# Reading a nanobody interface on a metal-sensing repressor

The binder covers a helical surface of a metal-sensing transcriptional repressor from a Spirochaetota bacterium. One stretch presents arginines and lysines among glycines, a glutamine and a methionine, while another offers mostly small or polar side chains. All structures and outcomes here are computed, and none rests on a binding measurement.

Target sequence: MANDEPGIEPAAETKKTGRPEKMKKNLEQRLARIGGQVKGIARMIENDVYCDDILNQVTAVHSALSSVRNILLENHIQNCVLHSIENKEYEIINELMVTLKRMLK

Starting nanobody: QVQLQESGGGLVQPGGSLRLSCAASGSIRKSQDMGWYRQVPGKERELVATIFTADFIDFADSARGRFTISRGNAKNTVYLQMNNLKPEDTAVYYCWSGPGADPDDDTWGQGTQVTVSS

This is the structural model for those sequences.
Amino acid sequence: MANDEPGIEPAAETKKTGRPEKMKKNLEQRLARIGGQVKGIARMIENDVYCDDILNQVTAVHSALSSVRNILLENHIQNCVLHSIENKEYEIINELMVTLKRMLK
Amino acid sequence: QVQLQESGGGLVQPGGSLRLSCAASGSIRKSQDMGWYRQVPGKERELVATIFTADFIDFADSARGRFTISRGNAKNTVYLQMNNLKPEDTAVYYCWSGPGADPDDDTWGQGTQVTVSS
């Protein structure tokens, strides 16, 4: 093992989800555009742009991020949650319910 | 209604340069996001460069340092200056414009072919 010393190890084992390449690329591109829009909003604020224009951009970012969330949730249910239930690993349901409650409040 | 027209594509040798332009016709809000995607046949479209509201600019890693993006004086034209072109840059380049970050709301041009070959 060619060791560069790791910086900081995680305190606990990190779960990972495998994603199809198409889905991964799509989500990455959506998030890149969202990030750019957020930085654009910051510049609008600095430049004293009319507040209604800023509010419209904030709404657009919120909607775009909701779309990313929905894609992720659908994939999680179809691929991770279903497989866990088929393998009788039912604690995934409690984990999902915590996540859903946070999304709904 | 907005329509987008790309121009400036063509055949160029490796290391060469091309300037793509995209003109919007019809009513366009000032400060709409505009940018460029590219597509190699058989592959998914790849975001190349975006100019956002308040002229914040972002590039894909493959374009950073070699490409620049700018708006024309009238704000309804966008240019992509591509320098030090490589065979990997060969693709159809599409201009897009949209009111927000959701690509489903974008307007797209018909595309312009860029071919980098010796």
């Amino acid at each position: 093992m060619a060791n560069d010393e790791p910086g900081i190890e995680p305190a606990a084992e990190t779960k990972k989800t495998g994603r199809p390449e198409k889905m991964k690329k799509n989500l990455e591109q959506r998030l890149a555009r969202i990030g750019g829009q957020v930085k654009g909003i910051a510049r609008m604020i600095e430049n004293d742009v009319y507040c209604d224009d800023i509010l419209n951009q904030v709404t657009a970012v919120h909607s775009a991020l909701s779309s990313v969330r929905n894609i992720l949730l659908e994939n999680h249910i179809q691929n991770c949650v279903l497989h866990s239930i088929e393998n009788k690993e039912y604690e995934i349901i409690n984990e999902l319910m915590v996540t859903l409650k946070r999304m709904l409040k | 209604q907005v329509q987008l027209q790309e121009s400036g594509g063509g055949l160029v040798q490796p290391g060469g340069s091309l300037r793509l332009s995209c003109a919007a016709s019809g009513s366009i809000r000032k400060s709409q996001d505009m940018g460029w995607y590219r597509q190699v046949p058989g592959k998914e479209r790849e975001l190349v460069a975006t100019i956002f509201t308040a002229d914040f600019i972002d590039f894909a890693d493959s374009a950073r340092g070699r490409f620049t993006i700018s708006r024309g004086n009238a704000k309804n034209t966008v240019y992509l200056q591509m320098n030090n072109l490589k065979p990997e840059d060969t693709a159809v380049y599409y201009c897009w414009s949209g009111p927000g970050a959701d690509p489903d709301d974008d307007t797209w041009g018909q595309g312009t072919q860029v071919t980098v070959s010796s």

Numbering runs sequentially along each chain rather than following an antibody scheme. Substitutions are always in the binder, whose variable loops are CDR1, CDR2 and CDR3. Each mutant is made from, and compared with, the best design so far.

## 1. F52I, D55M and F56I

This mutant replaces two CDR2 phenylalanines and an aspartate with aliphatic or sulfur-containing side chains. The starting design has no reliable docked position, so their original partners are unknown. The predicted effect is negative. The mutant's placement is also uncertain, leaving no contacts to explain the result.

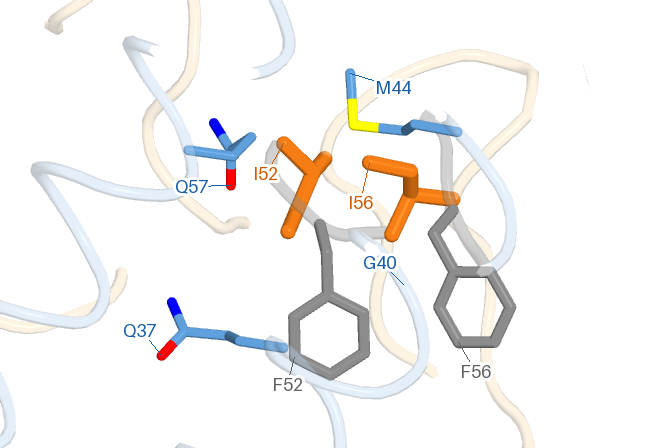
F56I and F52I near target Gln37, Gly40, Met44 and Gln57, with the old binder laid onto the new pose, old side chains gray, new ones orange and target residues blue. In every panel, a dashed line is a polar contact in that particular model; the text counts only contacts that most of the models share.

## 2. F52L

Phe52, still without known partners, alone becomes leucine. The mutant underperforms in silico. Its docking remains unsettled, but since leucine is also hydrophobic, the ring's size or flatness may matter here.

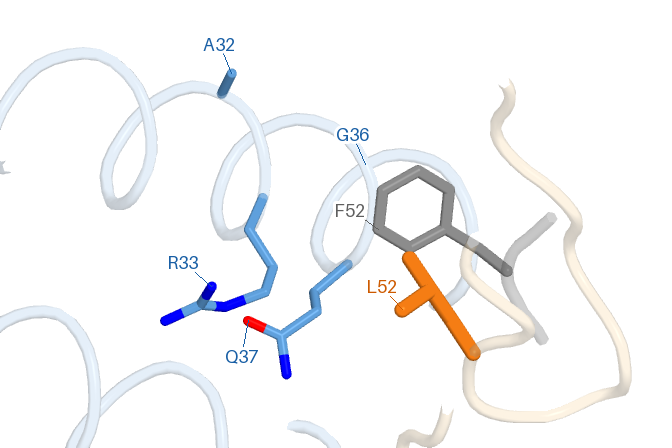
F52L beside target Arg33, Gly36 and Gln37.

## 3. D33L, D55R and F56I

Asp33 in CDR1 loses its charge, Asp55 reverses its charge and Phe56 loses its ring; none has assignable contacts. Predicted affinity falls. No dependable complex emerges. Removing acids may be unhelpful against an arginine-rich surface, but the three effects cannot be separated.

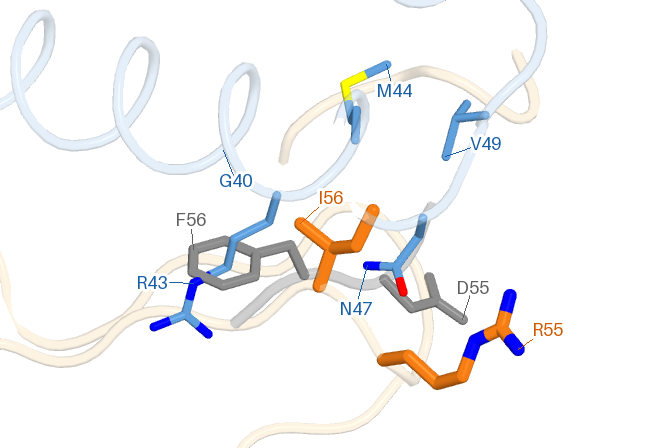
F56I and D55R near target Gly40, Arg43, Met44 and Asn47, with the old binder laid onto the new pose.

## 4. Q32A

Gln32 in CDR1, whose partners are likewise unknown, shrinks to alanine. This is predicted to boost binding greatly, and the mutant becomes the best design so far. The nanobody now docks in a defined way, yet Ala32 makes no consistent contact with the target. The benefit is probably indirect: glutamine may have obstructed docking or favored another loop shape.

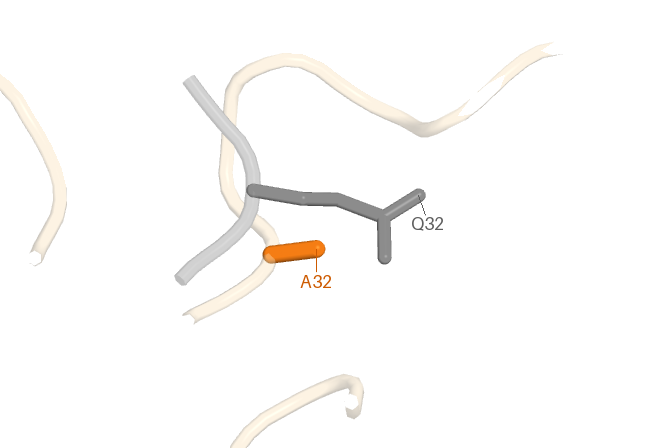
Q32A, with no target residue close enough to be drawn.

## 5. F56T

Phe56 in CDR2, which lies against target Gly36, Lys39 and Arg43, becomes threonine. The mutant is far less likely to bind, by the model, and the defined docking disappears. Glycine leaves helix backbone exposed, and lysine and arginine have long hydrocarbon stems. A ring can cover that patch, whereas threonine is probably too short.

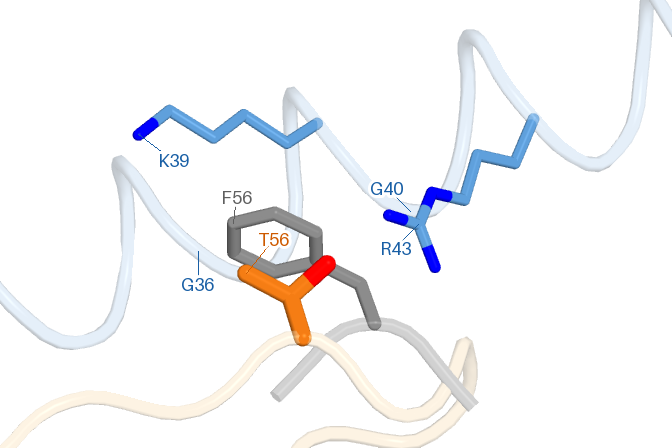
F56T near target Gly36, Lys39, Gly40 and Arg43.

## 6. F56Y

The same phenylalanine, resting on target Gly36, Lys39 and Arg43, gains a hydroxyl. Predicted affinity rises, and Tyr56 is carried forward. It touches the same three residues with no new hydrogen bond, so the contacts do not explain the gain. A polar-tipped ring may simply suit these charged neighbors.

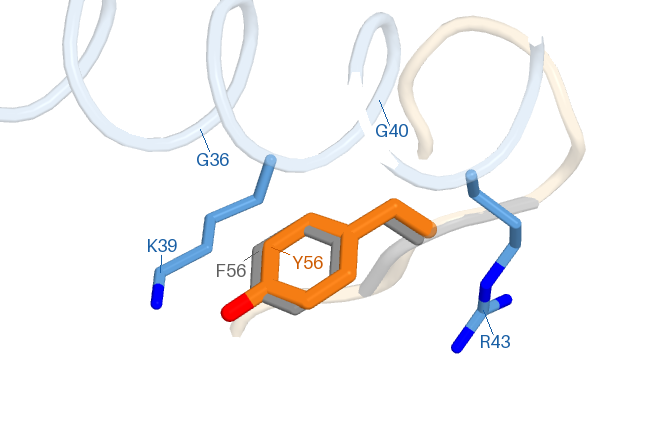
F56Y against target Gly36, Lys39, Gly40 and Arg43.

## 7. F52Y, A54G and G98S

Before substitution, Phe52 sits on target Arg33, Gly36 and Gln37, Ala54 meets target Arg43 and Met44, and Gly98 in CDR3 grazes target Arg33. Predicted affinity is essentially unchanged, and the substitutions are not kept.

Tyr52 retains the ring's partners, Gly54 makes only glancing contact, and Ser98 hydrogen-bonds to target Arg33. Binder Asp102 gains a salt bridge to target Arg30, but binder Asp33 loses its bridge to target Arg33 and binder Ser31 leaves target Gln57. Gains and losses may cancel.

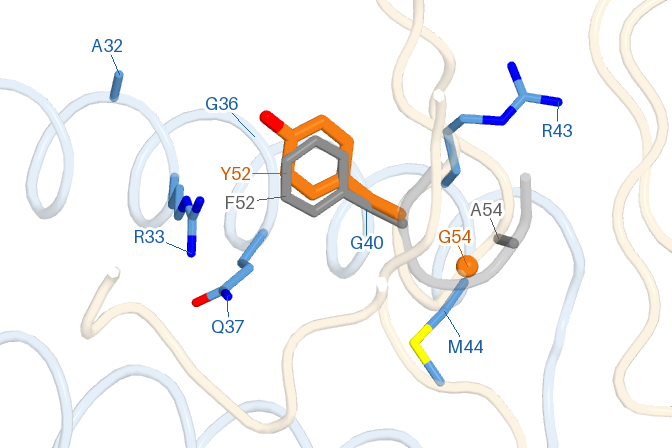
F52Y and A54G along target Arg33, Gly36, Gln37, Gly40, Arg43 and Met44.

## 8. D33E, A101L and D104G

Binder Asp33 forms a salt bridge with target Arg33 and a hydrogen bond with target Gln37. In CDR3, Ala101 brushes target Ala60, Ser63, Ala64 and Ser67, while Asp104 has no regular partner. Replacing all three is predicted to diminish binding sharply. The mutant cannot be placed reliably. A longer acid, a crowded leucine or a looser loop could each be responsible.

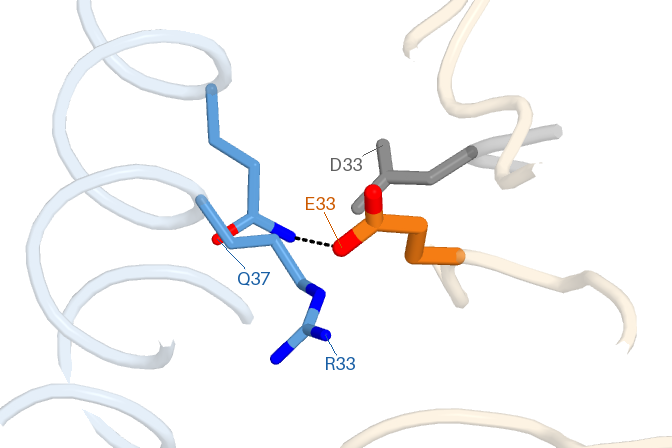
D33E near target Arg33 and Gln37.

## 9. P103I

Pro103 in CDR3, which leans on target Arg30, becomes isoleucine. The predicted effect is strongly negative. Ile103 reaches both Arg30 and Arg33 of the target, and the binder's framework picks up contacts with target Lys22 and Gln29. However, binder Asp33 loses its salt bridge, and the backbone of binder Gly100 loses its hydrogen bond to target Gln37. In this setting, removing proline may rearrange the loop at the expense of those bonds.

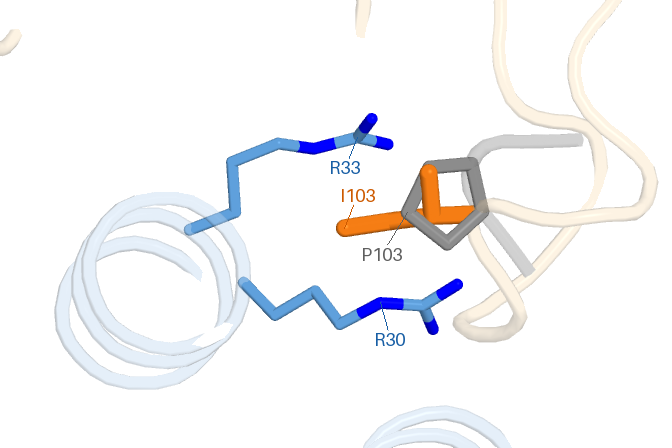
P103I beside target Arg30 and Arg33.

## 10. D106S

Asp106 in CDR3, a second salt-bridge partner of target Arg33, becomes serine. This mutant underperforms in silico. Ser106 and framework Tyr37 both hydrogen-bond to that arginine, but binder Asp33 loses its salt bridge and its hydrogen bond to target Gln37. Neutral hydrogen bonds appear to be a poor exchange for charge pairing here.

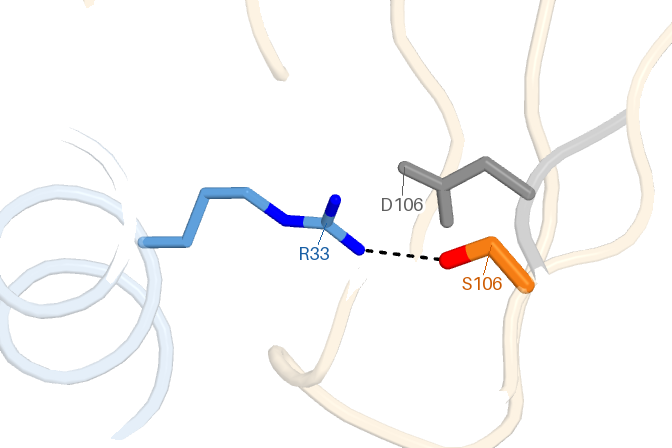
D106S beside target Arg33.

## 11. T53V, A54G and P103I

Thr53 contacts target Gly40 and Met44, Ala54 contacts target Arg43 and Met44, and Pro103 contacts target Arg30. With all three replaced, the mutant outperforms in silico and becomes the best design so far.

Val53 rests on target Met44 and Gln57, Gly54 only skims the surface, and Ile103 spans target Arg30 and Arg33. Binder Ala101 gains a backbone-to-backbone hydrogen bond with target Ala64, and binder Asp104 a salt bridge with target Arg30. Binder Ser31 and Asp55 lose hydrogen bonds to target Gln57 and Arg43, respectively.

Valine plausibly suits the nonpolar methionine, but no single substitution can take the credit. P103I alone fared badly, so its effect may depend on the CDR2 changes.

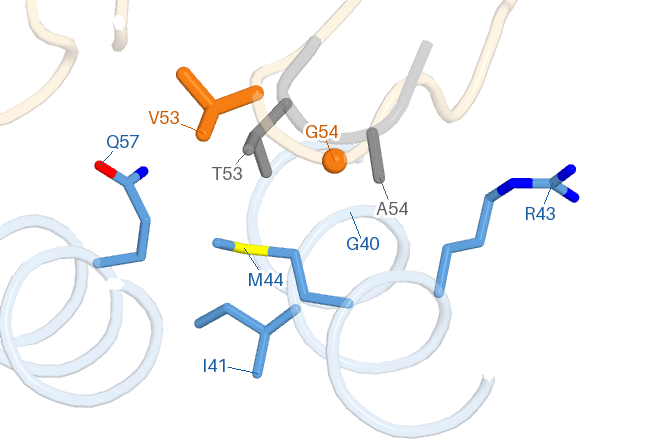
T53V and A54G near target Gly40, Ile41, Arg43, Met44 and Gln57.

## 12. G54Q

Gly54, in light contact with target Gly40, Arg43 and Met44, becomes glutamine. Predicted affinity falls. Yet Gln54 lies against target Arg43 and Met44, hydrogen-bonds to target Asn47, and bonds through backbone to Arg43. Binder Asp33 loses its packing on target Arg33, but the contacts mostly increase and do not readily explain the decline. Fitting a long side chain here may strain the loop.

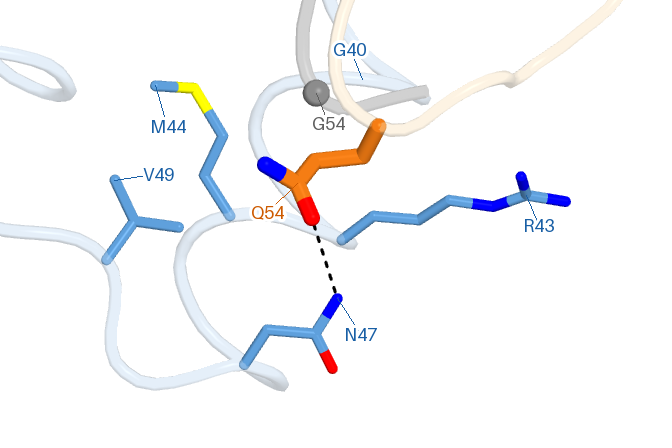
G54Q near target Arg43, Met44 and Asn47.

## 13. D33N

Binder Asp33, packed against and salt-bridged to target Arg33, becomes its neutral counterpart. The mutant is less likely to bind, by the model. Asn33 hydrogen-bonds to target Gln37 instead, while binder Gly100 and Ala101 lose their backbone hydrogen bonds. Because the size hardly changes, the missing charge is the likely cause.

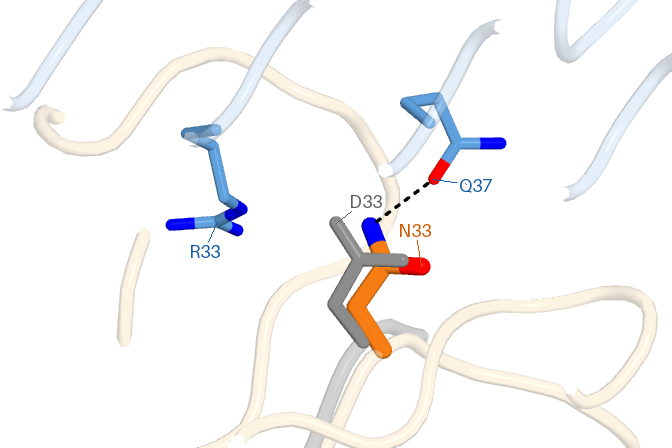
D33N near target Arg33 and Gln37.

## 14. R29L

Arg29 in CDR1, which has no lasting contact with the target, becomes leucine. The predicted effect is neutral, and arginine stays. Leu29 finds no partner either, suggesting that this position lies outside the working interface.

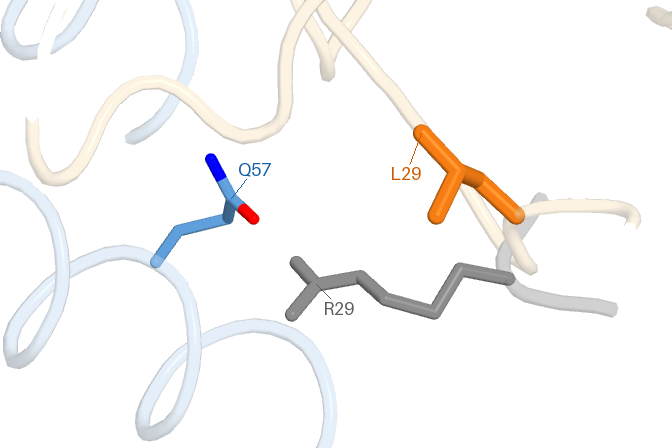
R29L with target Gln57.

## 15. F52L, Y56W and G98S

Phe52 covers target Arg33, Gly36 and Gln37, Tyr56 covers target Gly36, Lys39 and Arg43, and Gly98 just reaches target Arg33. After these substitutions, predicted affinity falls steeply. No trustworthy pose remains. F52L is a suspect, having also underperformed alone, but tryptophan's bulk or the serine could contribute.

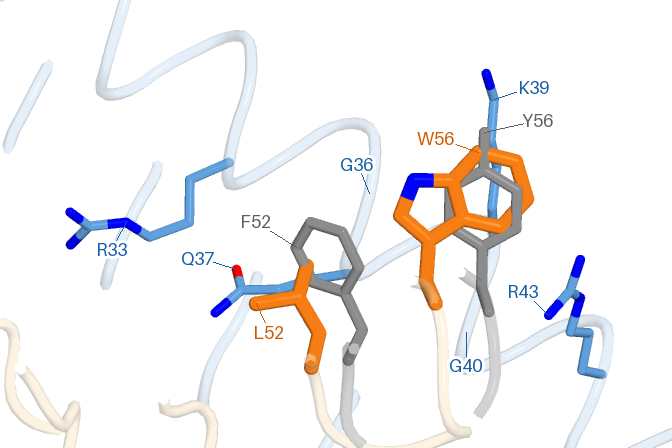
Y56W and F52L along target Arg33, Gly36, Gln37, Lys39 and Arg43.

## 16. D106G

Asp106, paired with target Arg33, loses its side chain altogether. This is predicted to diminish binding. Gly106 has no stable partner, binder Asp33 also lets go of the arginine, and binder Gly100 loses its bond to target Gln37. As with serine, removing one acid disrupts the other's salt bridge, suggesting that the two work together.

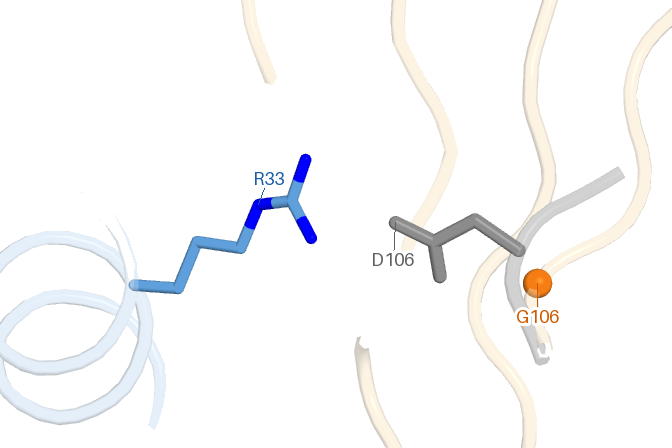
D106G near target Arg33.

## 17. D33Q, V53S and G100H

Binder Asp33 pairs with target Arg33, Val53 touches target Met44 and Gln57, and Gly100 bonds through backbone to target Gln37. The mutant underperforms by a wide margin in silico.

The binder shifts position. Gln33 touches only target Gln37, Ser53 keeps only target Gln57, and His100 has no steady partner. Binder Ala101 also loses its hold on target Ala60 and Ala64. Several anchors disappear together, so the cost cannot be assigned to one.

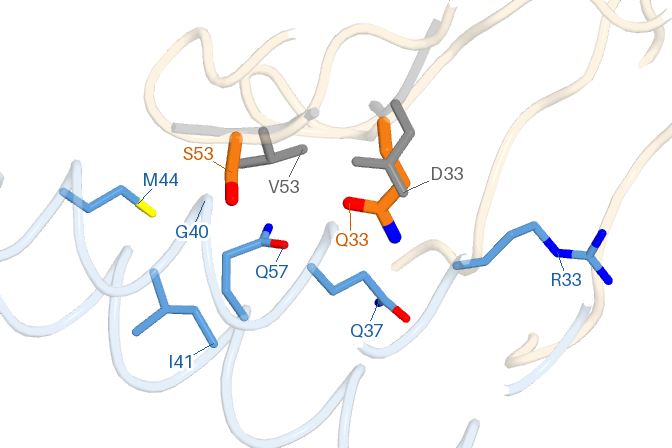
V53S and D33Q near target Arg33, Gln37, Met44 and Gln57.

## The resulting design

The best design overall is mutant 11, carrying Q32A, T53V, A54G, F56Y and P103I. It is far more likely to bind than the starting nanobody, by the model, although confidence in its interface is only moderate.

Final sequence: QVQLQESGGGLVQPGGSLRLSCAASGSIRKSADMGWYRQVPGKERELVATIFVGDYIDFADSARGRFTISRGNAKNTVYLQMNNLKPEDTAVYYCWSGPGADIDDDTWGQGTQVTVSS

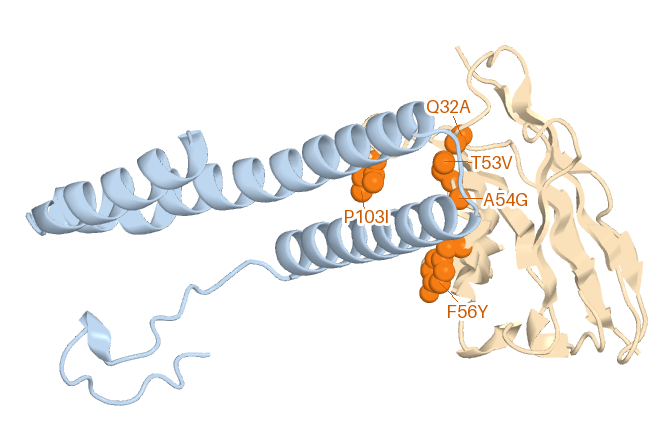
The whole final complex, with the target pale blue, the binder pale orange and side chains that differ from the start as orange spheres.

## What this target wants

The predictions favor acids facing the target's basic residues. Binder Asp33 and Asp106 both pair with target Arg33, which also rests against binder Trp96. Binder Asp104 pairs with target Arg30 and framework Glu44 with target Lys25, though neither is tested alone.

They also favor aromatic rings along the helix around target Gly36: phenylalanine at binder position 52 and tyrosine at 56. Val53 against target Met44 and Ile103 across the two arginines supply further packing, but are supported only as a combination with Gly54.

Small residues are preferred at binder positions 32 and 54. Gly100 and Ala101 also look worth keeping for their backbone bonds to target Gln37 and Ala64.

The changes to avoid, on these predictions, are neutralizing Asp33 or Asp106, replacing either ring with a smaller nonaromatic side chain, placing glutamine at 32 or 54, and introducing Ile103 without the accompanying CDR2 substitutions.